# A nanobody against an Hpt domain: the interface, edit by edit

The target is an Hpt domain-containing protein from Gammaproteobacteria, possibly one domain of a longer chain. The site lay on a face of its helices and the adjoining N-terminal loop.

Target sequence: MATDNENRIDVVDPLARKLVGKYLDNRRDDVGKLTQAVTEADFETIRVTGHNLYGSGAAYGFEEISGIGAGIERAAESRDVPAIQQLIADLRGLLTRLGVG

Starting nanobody: QVQLQESGGGLEQPGGSLRLSCATSGVTGRIAIMGWYRQAPGKQRELVATFPAGEPPDYADFVEGRFTISRDNAKNTVYLQMNGLRPEDTAVYYCHALIWHPRYRSFDEYWGQGTQVTVSS

Structure prediction before any mutation:
């Protein structure tokens, strides 16, 4: 039965499901932290947050989170505010899609 | 194939210290969670500490600040520093890993063979 081909993370273990959910909830807090850091021109916080997203996303099966994290880190190093803002929006949209599941 | 190998167990006196190590090998995915469990004779296996990727470590209440889990990602190794040992800490300690496998899009659990910790009464 092929009624749904959406690209969702399959989590078969109840403990893993709980931990993945907690991971994603904490990433929603990161969106707020990044938004605040942009208003304060706190590029070090932006860089470190991006680095941590990069380092953790793939471990939970979220390669796109890791990709966004790497982008944020690079954009922070060059102080590219428009790029940072676009990547924050991308992260917010991704987390909304994942949270609906 | 993923293998977890514990070391560092042994016999200690109350108040003493031990440092457990768990080396991983054969990992082709990313390690989401590493941790330590223990099992005393006649009891069920229980969580001691976990260290999830991207999150602070978490500890069972009975640890009461006496144990510290840490990871050395360069060596794919997790440690449990155990201080203030008590006779009730006597158990086999098992290393645990939850690993994401991108090819199969799934998590698998892995366990070591265990290392005995004995604290004299």

Residues are numbered sequentially along each chain, without an antibody numbering scheme. Every structure and every change in binding was a prediction, and none was measured.

At the start, the nanobody's CDR1 rested on target L19, A58, A59 and Y60, and CDR2 reached target N26 and R27. CDR3 covered a mostly nonpolar patch that included target I9, V11, A16, V20 and Y60. Each mutant was compared with the reference, the best design up to that point, and all edits were to the nanobody.

## CDR3 beside the target's N-terminal loop

E109T, in CDR3, was predicted to be helpful and became the reference. The glutamate had placed its negative charge near target D13, whereas threonine packed against that aspartate, so relief of repulsion was a likely cause. The pose also shifted: nanobody R30 formed a salt bridge with target E63 and a hydrogen bond to the backbone of target A58.

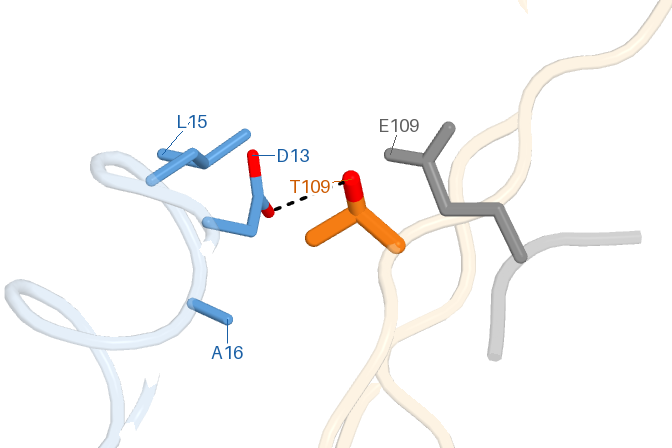
E109T near target D13, L15 and A16, with the old side chain gray, the new one orange and target residues blue. Each close-up shows one of several predicted models, with close polar atoms joined by dashes; a bond that most other predictions lack is treated as absent in the text.

T109S ranked lower and was dropped. Serine hydrogen-bonded to target D13, where threonine had packed against it. In this background, the new bond may not have made up for the missing methyl group.

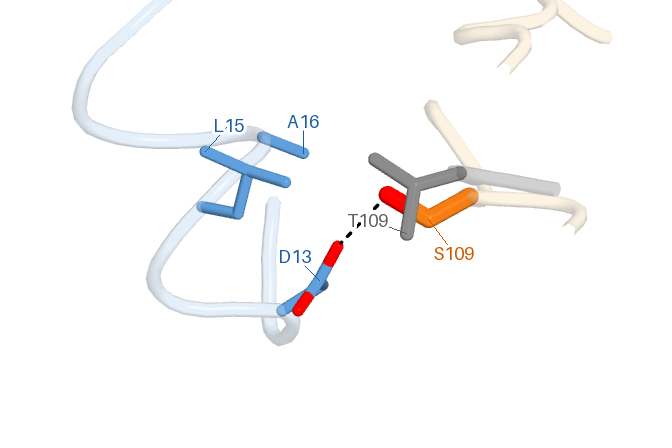
T109S beside target D13, L15 and A16.

F107L, also in CDR3, ranked higher and was carried forward. Phenylalanine had lain against target V11, V20 and Y60. Leucine gave up V20, reached I9 and made a backbone-to-backbone hydrogen bond with target D10, while nanobody R105 bonded to the backbone of target R8. The smaller side chain may have let CDR3 settle closer to the target's loop.

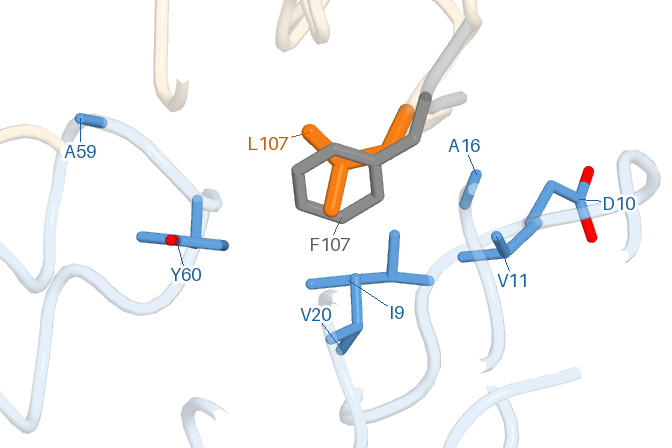
F107L among target I9, D10, V11, A16, V20, A59 and Y60.

T109S, repeated on the new reference, was predicted to be harmless, with no gain, so threonine stayed. This time both residues hydrogen-bonded to target D13. The methyl group's value apparently depended on how the neighboring residues sat.

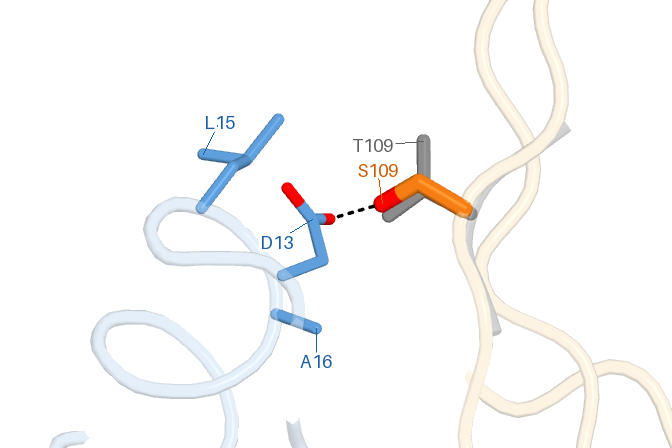
T109S in the L107 background, with target D13, L15 and A16.

## The CDR loops over the helices

R30H in CDR1, together with E55D in CDR2, ranked far lower. Arginine had packed on target A58 and A59, but histidine lay against target H51 and G55 in a shifted pose. Nanobody A32 lost target A59 and Y60, and I33 lost target L19. Aspartate preserved the glutamate's bonds to target N26 and R27, which cast suspicion on the histidine, though this pair could not settle the matter.

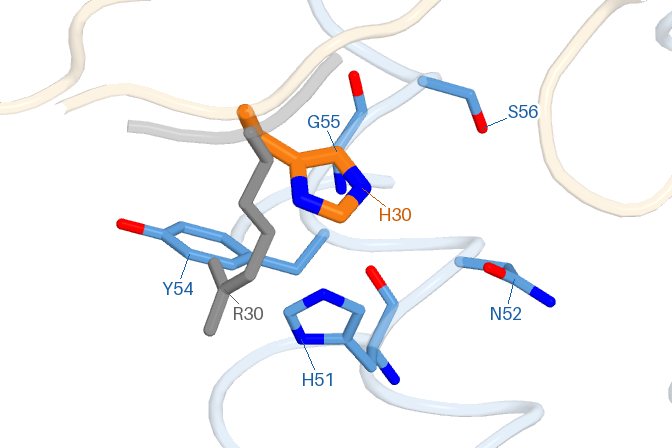
R30H near target H51, N52, Y54, G55 and S56, with the old binder laid onto the new pose.

The CDR3 edit L98V was predicted to be harmful. Leucine had spanned target A16 and L19, and the shorter valine reached only A16. Although nanobody L107 picked up target V20, the result suggested that this nonpolar surface needed leucine's reach.

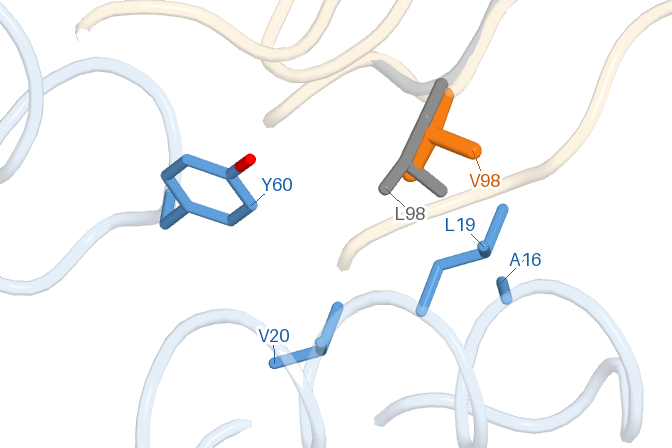
L98V facing target A16, L19, V20 and Y60.

A mutant combining A32D in CDR1 with G54F in CDR2 ranked far lower, and could not be placed on the target with confidence. Alanine had sat against target A59 and Y60, and glycine had only grazed target N52 and S56. A charge on a nonpolar patch or a ring in a tight turn could each have been costly, but no reliable contacts remained to show which.

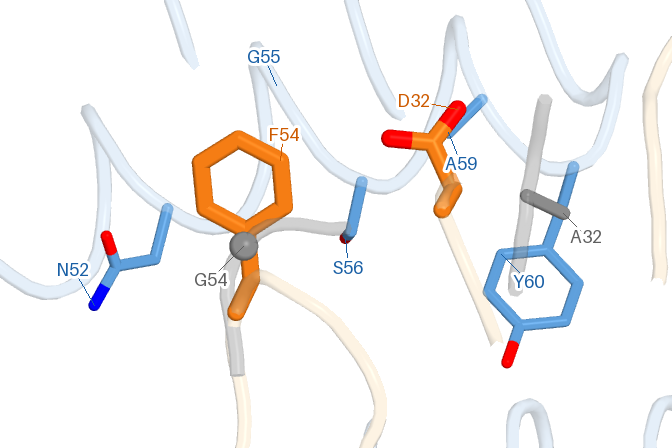
G54F and A32D with target N52, G55, S56, A59 and Y60.

R30Y was predicted to be very harmful. Tyrosine kept arginine's contact with target A59 but lost A58. Over in CDR3, R105 and S106 lost their contacts with target R8 and D10. A rigid ring in CDR1 may have disturbed the seating of the whole nanobody.

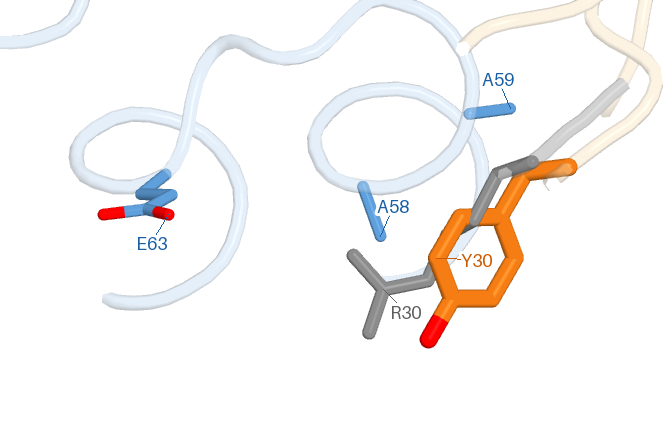
R30Y beside target A58, A59 and E63.

E55D, paired now with D108T in CDR3, ranked higher, and both edits entered the reference. D55 kept the hydrogen bond to target N26 and the salt bridge with R27, and added packing on N26. D108 had made no stable contact, whereas threonine packed on target V12. Nanobody L107 and T109 also gained backbone hydrogen bonds to target V12 and D13, respectively. Removing a negative charge near this acidic loop plausibly helped, but neither edit was tested alone.

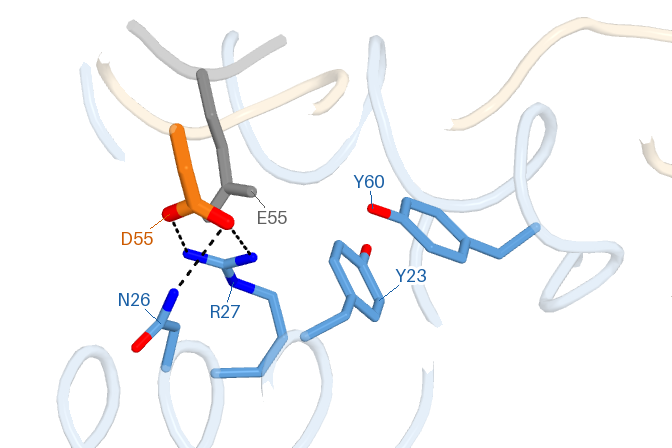
E55D with target Y23, N26, R27 and Y60.

## CDR1 and the tip of CDR3

R30I with the CDR3 edit S106T was predicted to be harmless but no improvement, and the reference stood. Isoleucine held target A59 without A58, while nanobody A32 regained A59. Threonine kept serine's packing on target D10 and added V12. These extra contacts brought no net benefit.

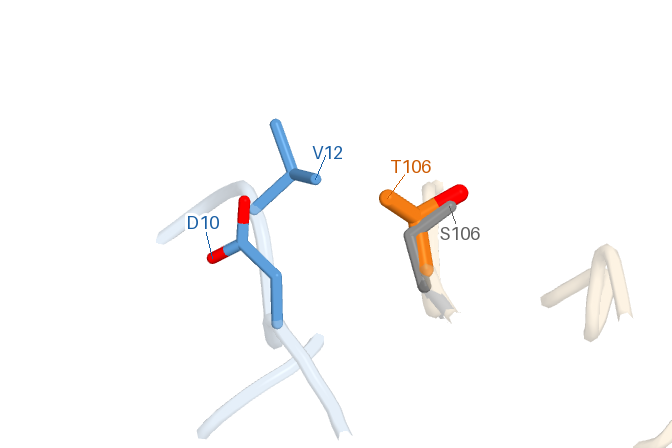
S106T against target D10 and V12.

R30I alone ranked about level with the reference. It again gave up target A58, while nanobody A32 and W100 gained contact with target A59. Arginine's charge thus appeared dispensable here, and a branched aliphatic side chain fitted where the rings had fared badly.

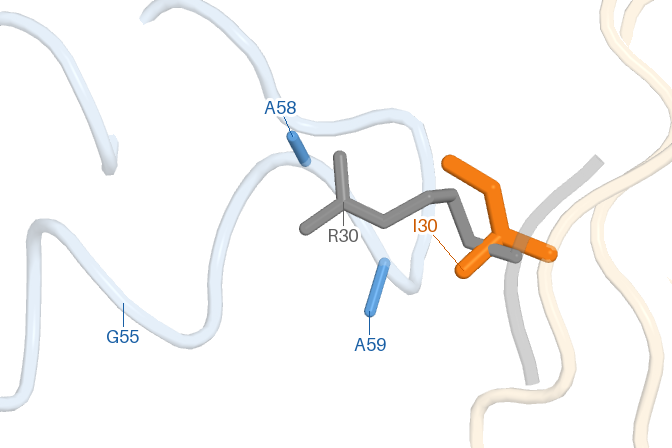
R30I near target G55, A58 and A59.

Combining R30I with I33V, also in CDR1, left the ranking essentially unchanged. I30 packed on target A59 as before, and valine retained target Y60 but fell short of L19. That loss seemed affordable, perhaps because nanobody L98 also covered L19.

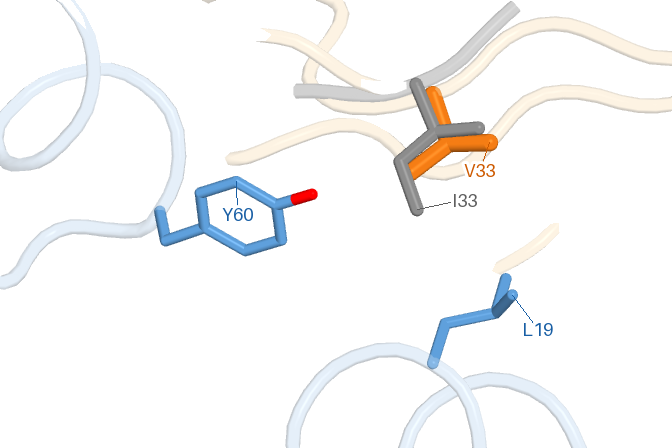
I33V facing target L19 and Y60.

The CDR3 pair Y104R and S106T was predicted to be harmless, without any advantage. Neither tyrosine nor arginine at 104 made a lasting contact, and T106 again touched target V12 as well as D10.

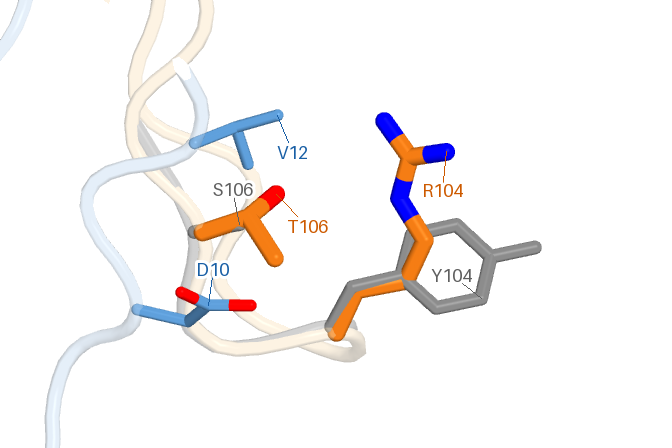
S106T and Y104R, with target D10 and V12.

On its own, Y104R ranked about the same as the reference. The arginine found no steady partner, even with acidic target residues along the loop. Nanobody T108 slipped off target V12 at no evident cost.

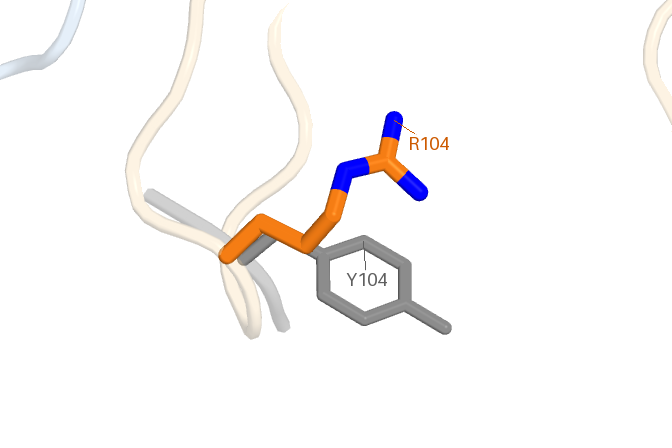
Y104R, with no target residue close enough to be drawn.

S106T by itself was predicted to be neutral. Threonine added target V12 to the D10 contact, but nanobody T108 lost V12 and L98 lost target L19. Packing seemed to have been redistributed more than increased, and none of these neutral edits was kept.

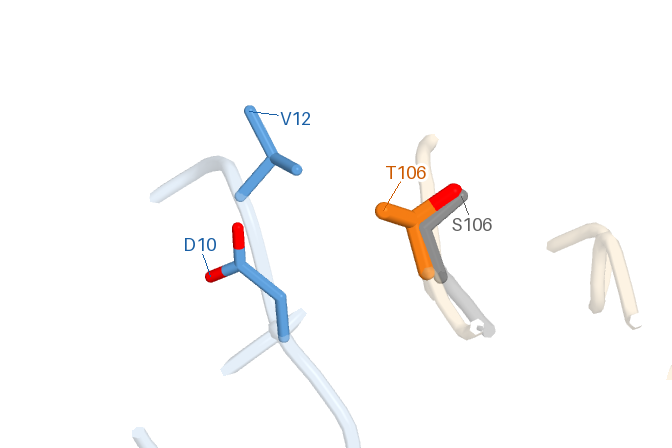
The single edit S106T beside target D10 and V12.

## The A59 patch and the CDR3 strand

R30H as a single edit ranked far lower. The nanobody took a different pose, with histidine on target Y54 and G55 in place of arginine's A58 and A59. Histidine was therefore enough to cause a large predicted loss, and probably explained the earlier result with E55D. Like tyrosine, its ring seemed to suit this spot poorly.

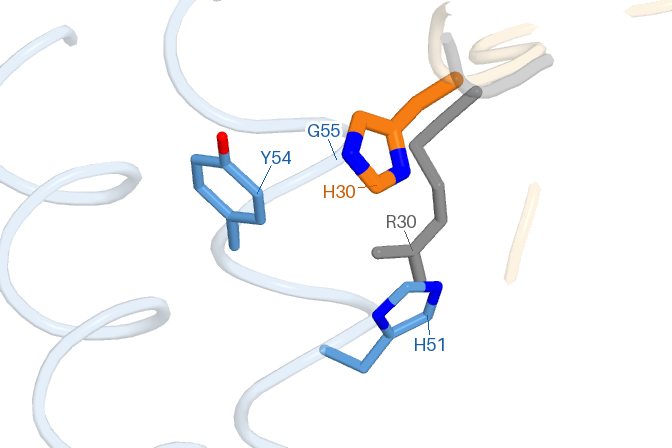
R30H near target H51, Y54 and G55, with the old binder laid onto the new pose.

T108V was predicted to be harmless, though no better. Valine has a similar shape to threonine but no hydroxyl, and it did not hold steadily to target V12. Nanobody L98 also lost target L19 and Y60. The contacts did not explain why those losses cost nothing.

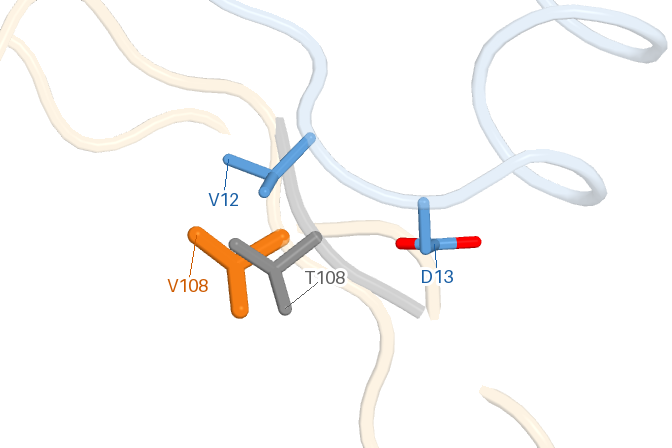
T108V near target V12 and D13.

P52I in CDR2 with L107M in CDR3 was predicted to be very harmful. Proline and isoleucine both only brushed target Y60. Methionine kept leucine's packing on target I9 and Y60 and reached V20, but the backbone bond to target V12 disappeared, leaving the one to D10. Nanobody I33 and L98 also lost target Y60. The longer side chain may have pushed CDR3 outward, or losing proline may have reshaped CDR2; the two were never separated.

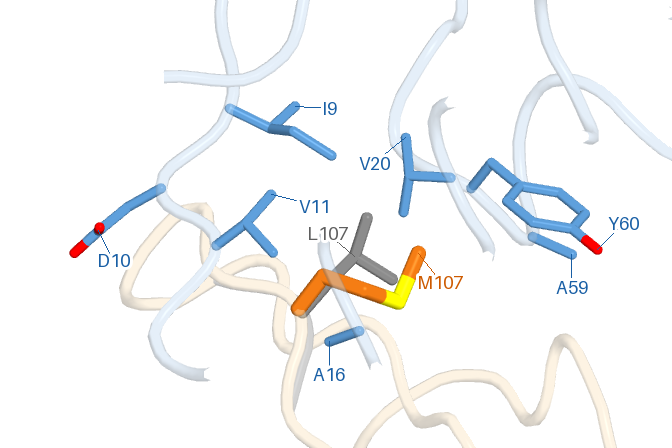
L107M among target I9, D10, V11, A16, V20, A59 and Y60.

T108M ranked about even with the reference and was not kept. Methionine made only glancing contact with target V12, and nanobody T109 lost its backbone bond to target D13. With threonine, valine and methionine performing alike, position 108 appeared to tolerate varied uncharged side chains.

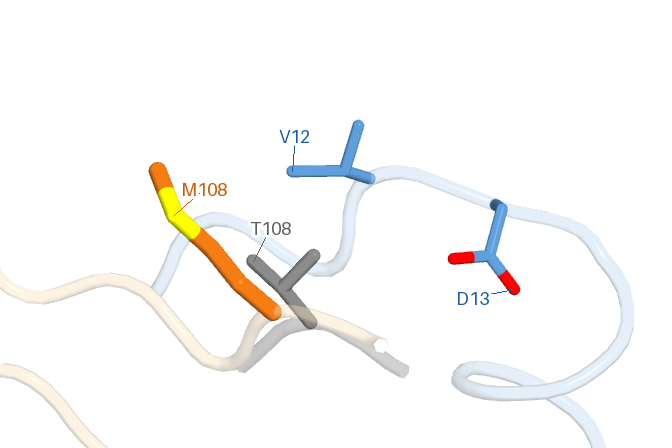
T108M beside target V12 and D13.

## The whole interface

The best design carried E55D, F107L, D108T and E109T. It ranked far higher than the starting nanobody, and its interface was predicted with confidence.

Final nanobody: QVQLQESGGGLEQPGGSLRLSCATSGVTGRIAIMGWYRQAPGKQRELVATFPAGDPPDYADFVEGRFTISRDNAKNTVYLQMNGLRPEDTAVYYCHALIWHPRYRSLTTYWGQGTQVTVSS

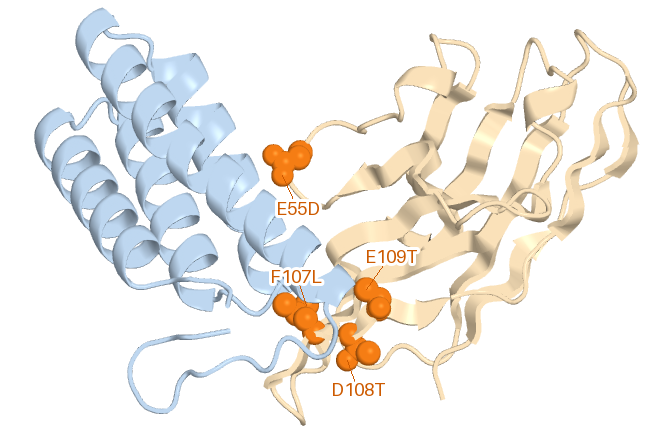
The final complex, with the target pale blue, the nanobody pale orange and the side chains that differ from the start as orange spheres.

The predictions favored a CDR3 lying close along the target's N-terminal loop, with the backbone of nanobody residues 105, 107 and 109 bonded to target D10, V12 and D13. Leucine suited position 107 better than phenylalanine. Position 109 did best with a small hydroxyl-bearing residue, threonine being safer than serine, and 108 accepted each uncharged residue tried. Positions 104 and 106 tolerated their edits but offered no gain.

On the helices, the favored design gathered nonpolar side chains around target Y60: nanobody A32, I33, L98, W100 and L107. Position 98 preferred leucine to valine, whereas 33 tolerated the shorter residue; W100 was never varied. Arginine or isoleucine suited position 30, beside target A59. An acidic residue at 55 paired with target N26 and R27, although no uncharged alternative was tested.

The predictions argued against aromatic rings at nanobody position 30, against shortening L98, and against negative charge facing the target's acidic loop, most clearly at 109. They also disfavored A32D with G54F and P52I with L107M, though only as pairs.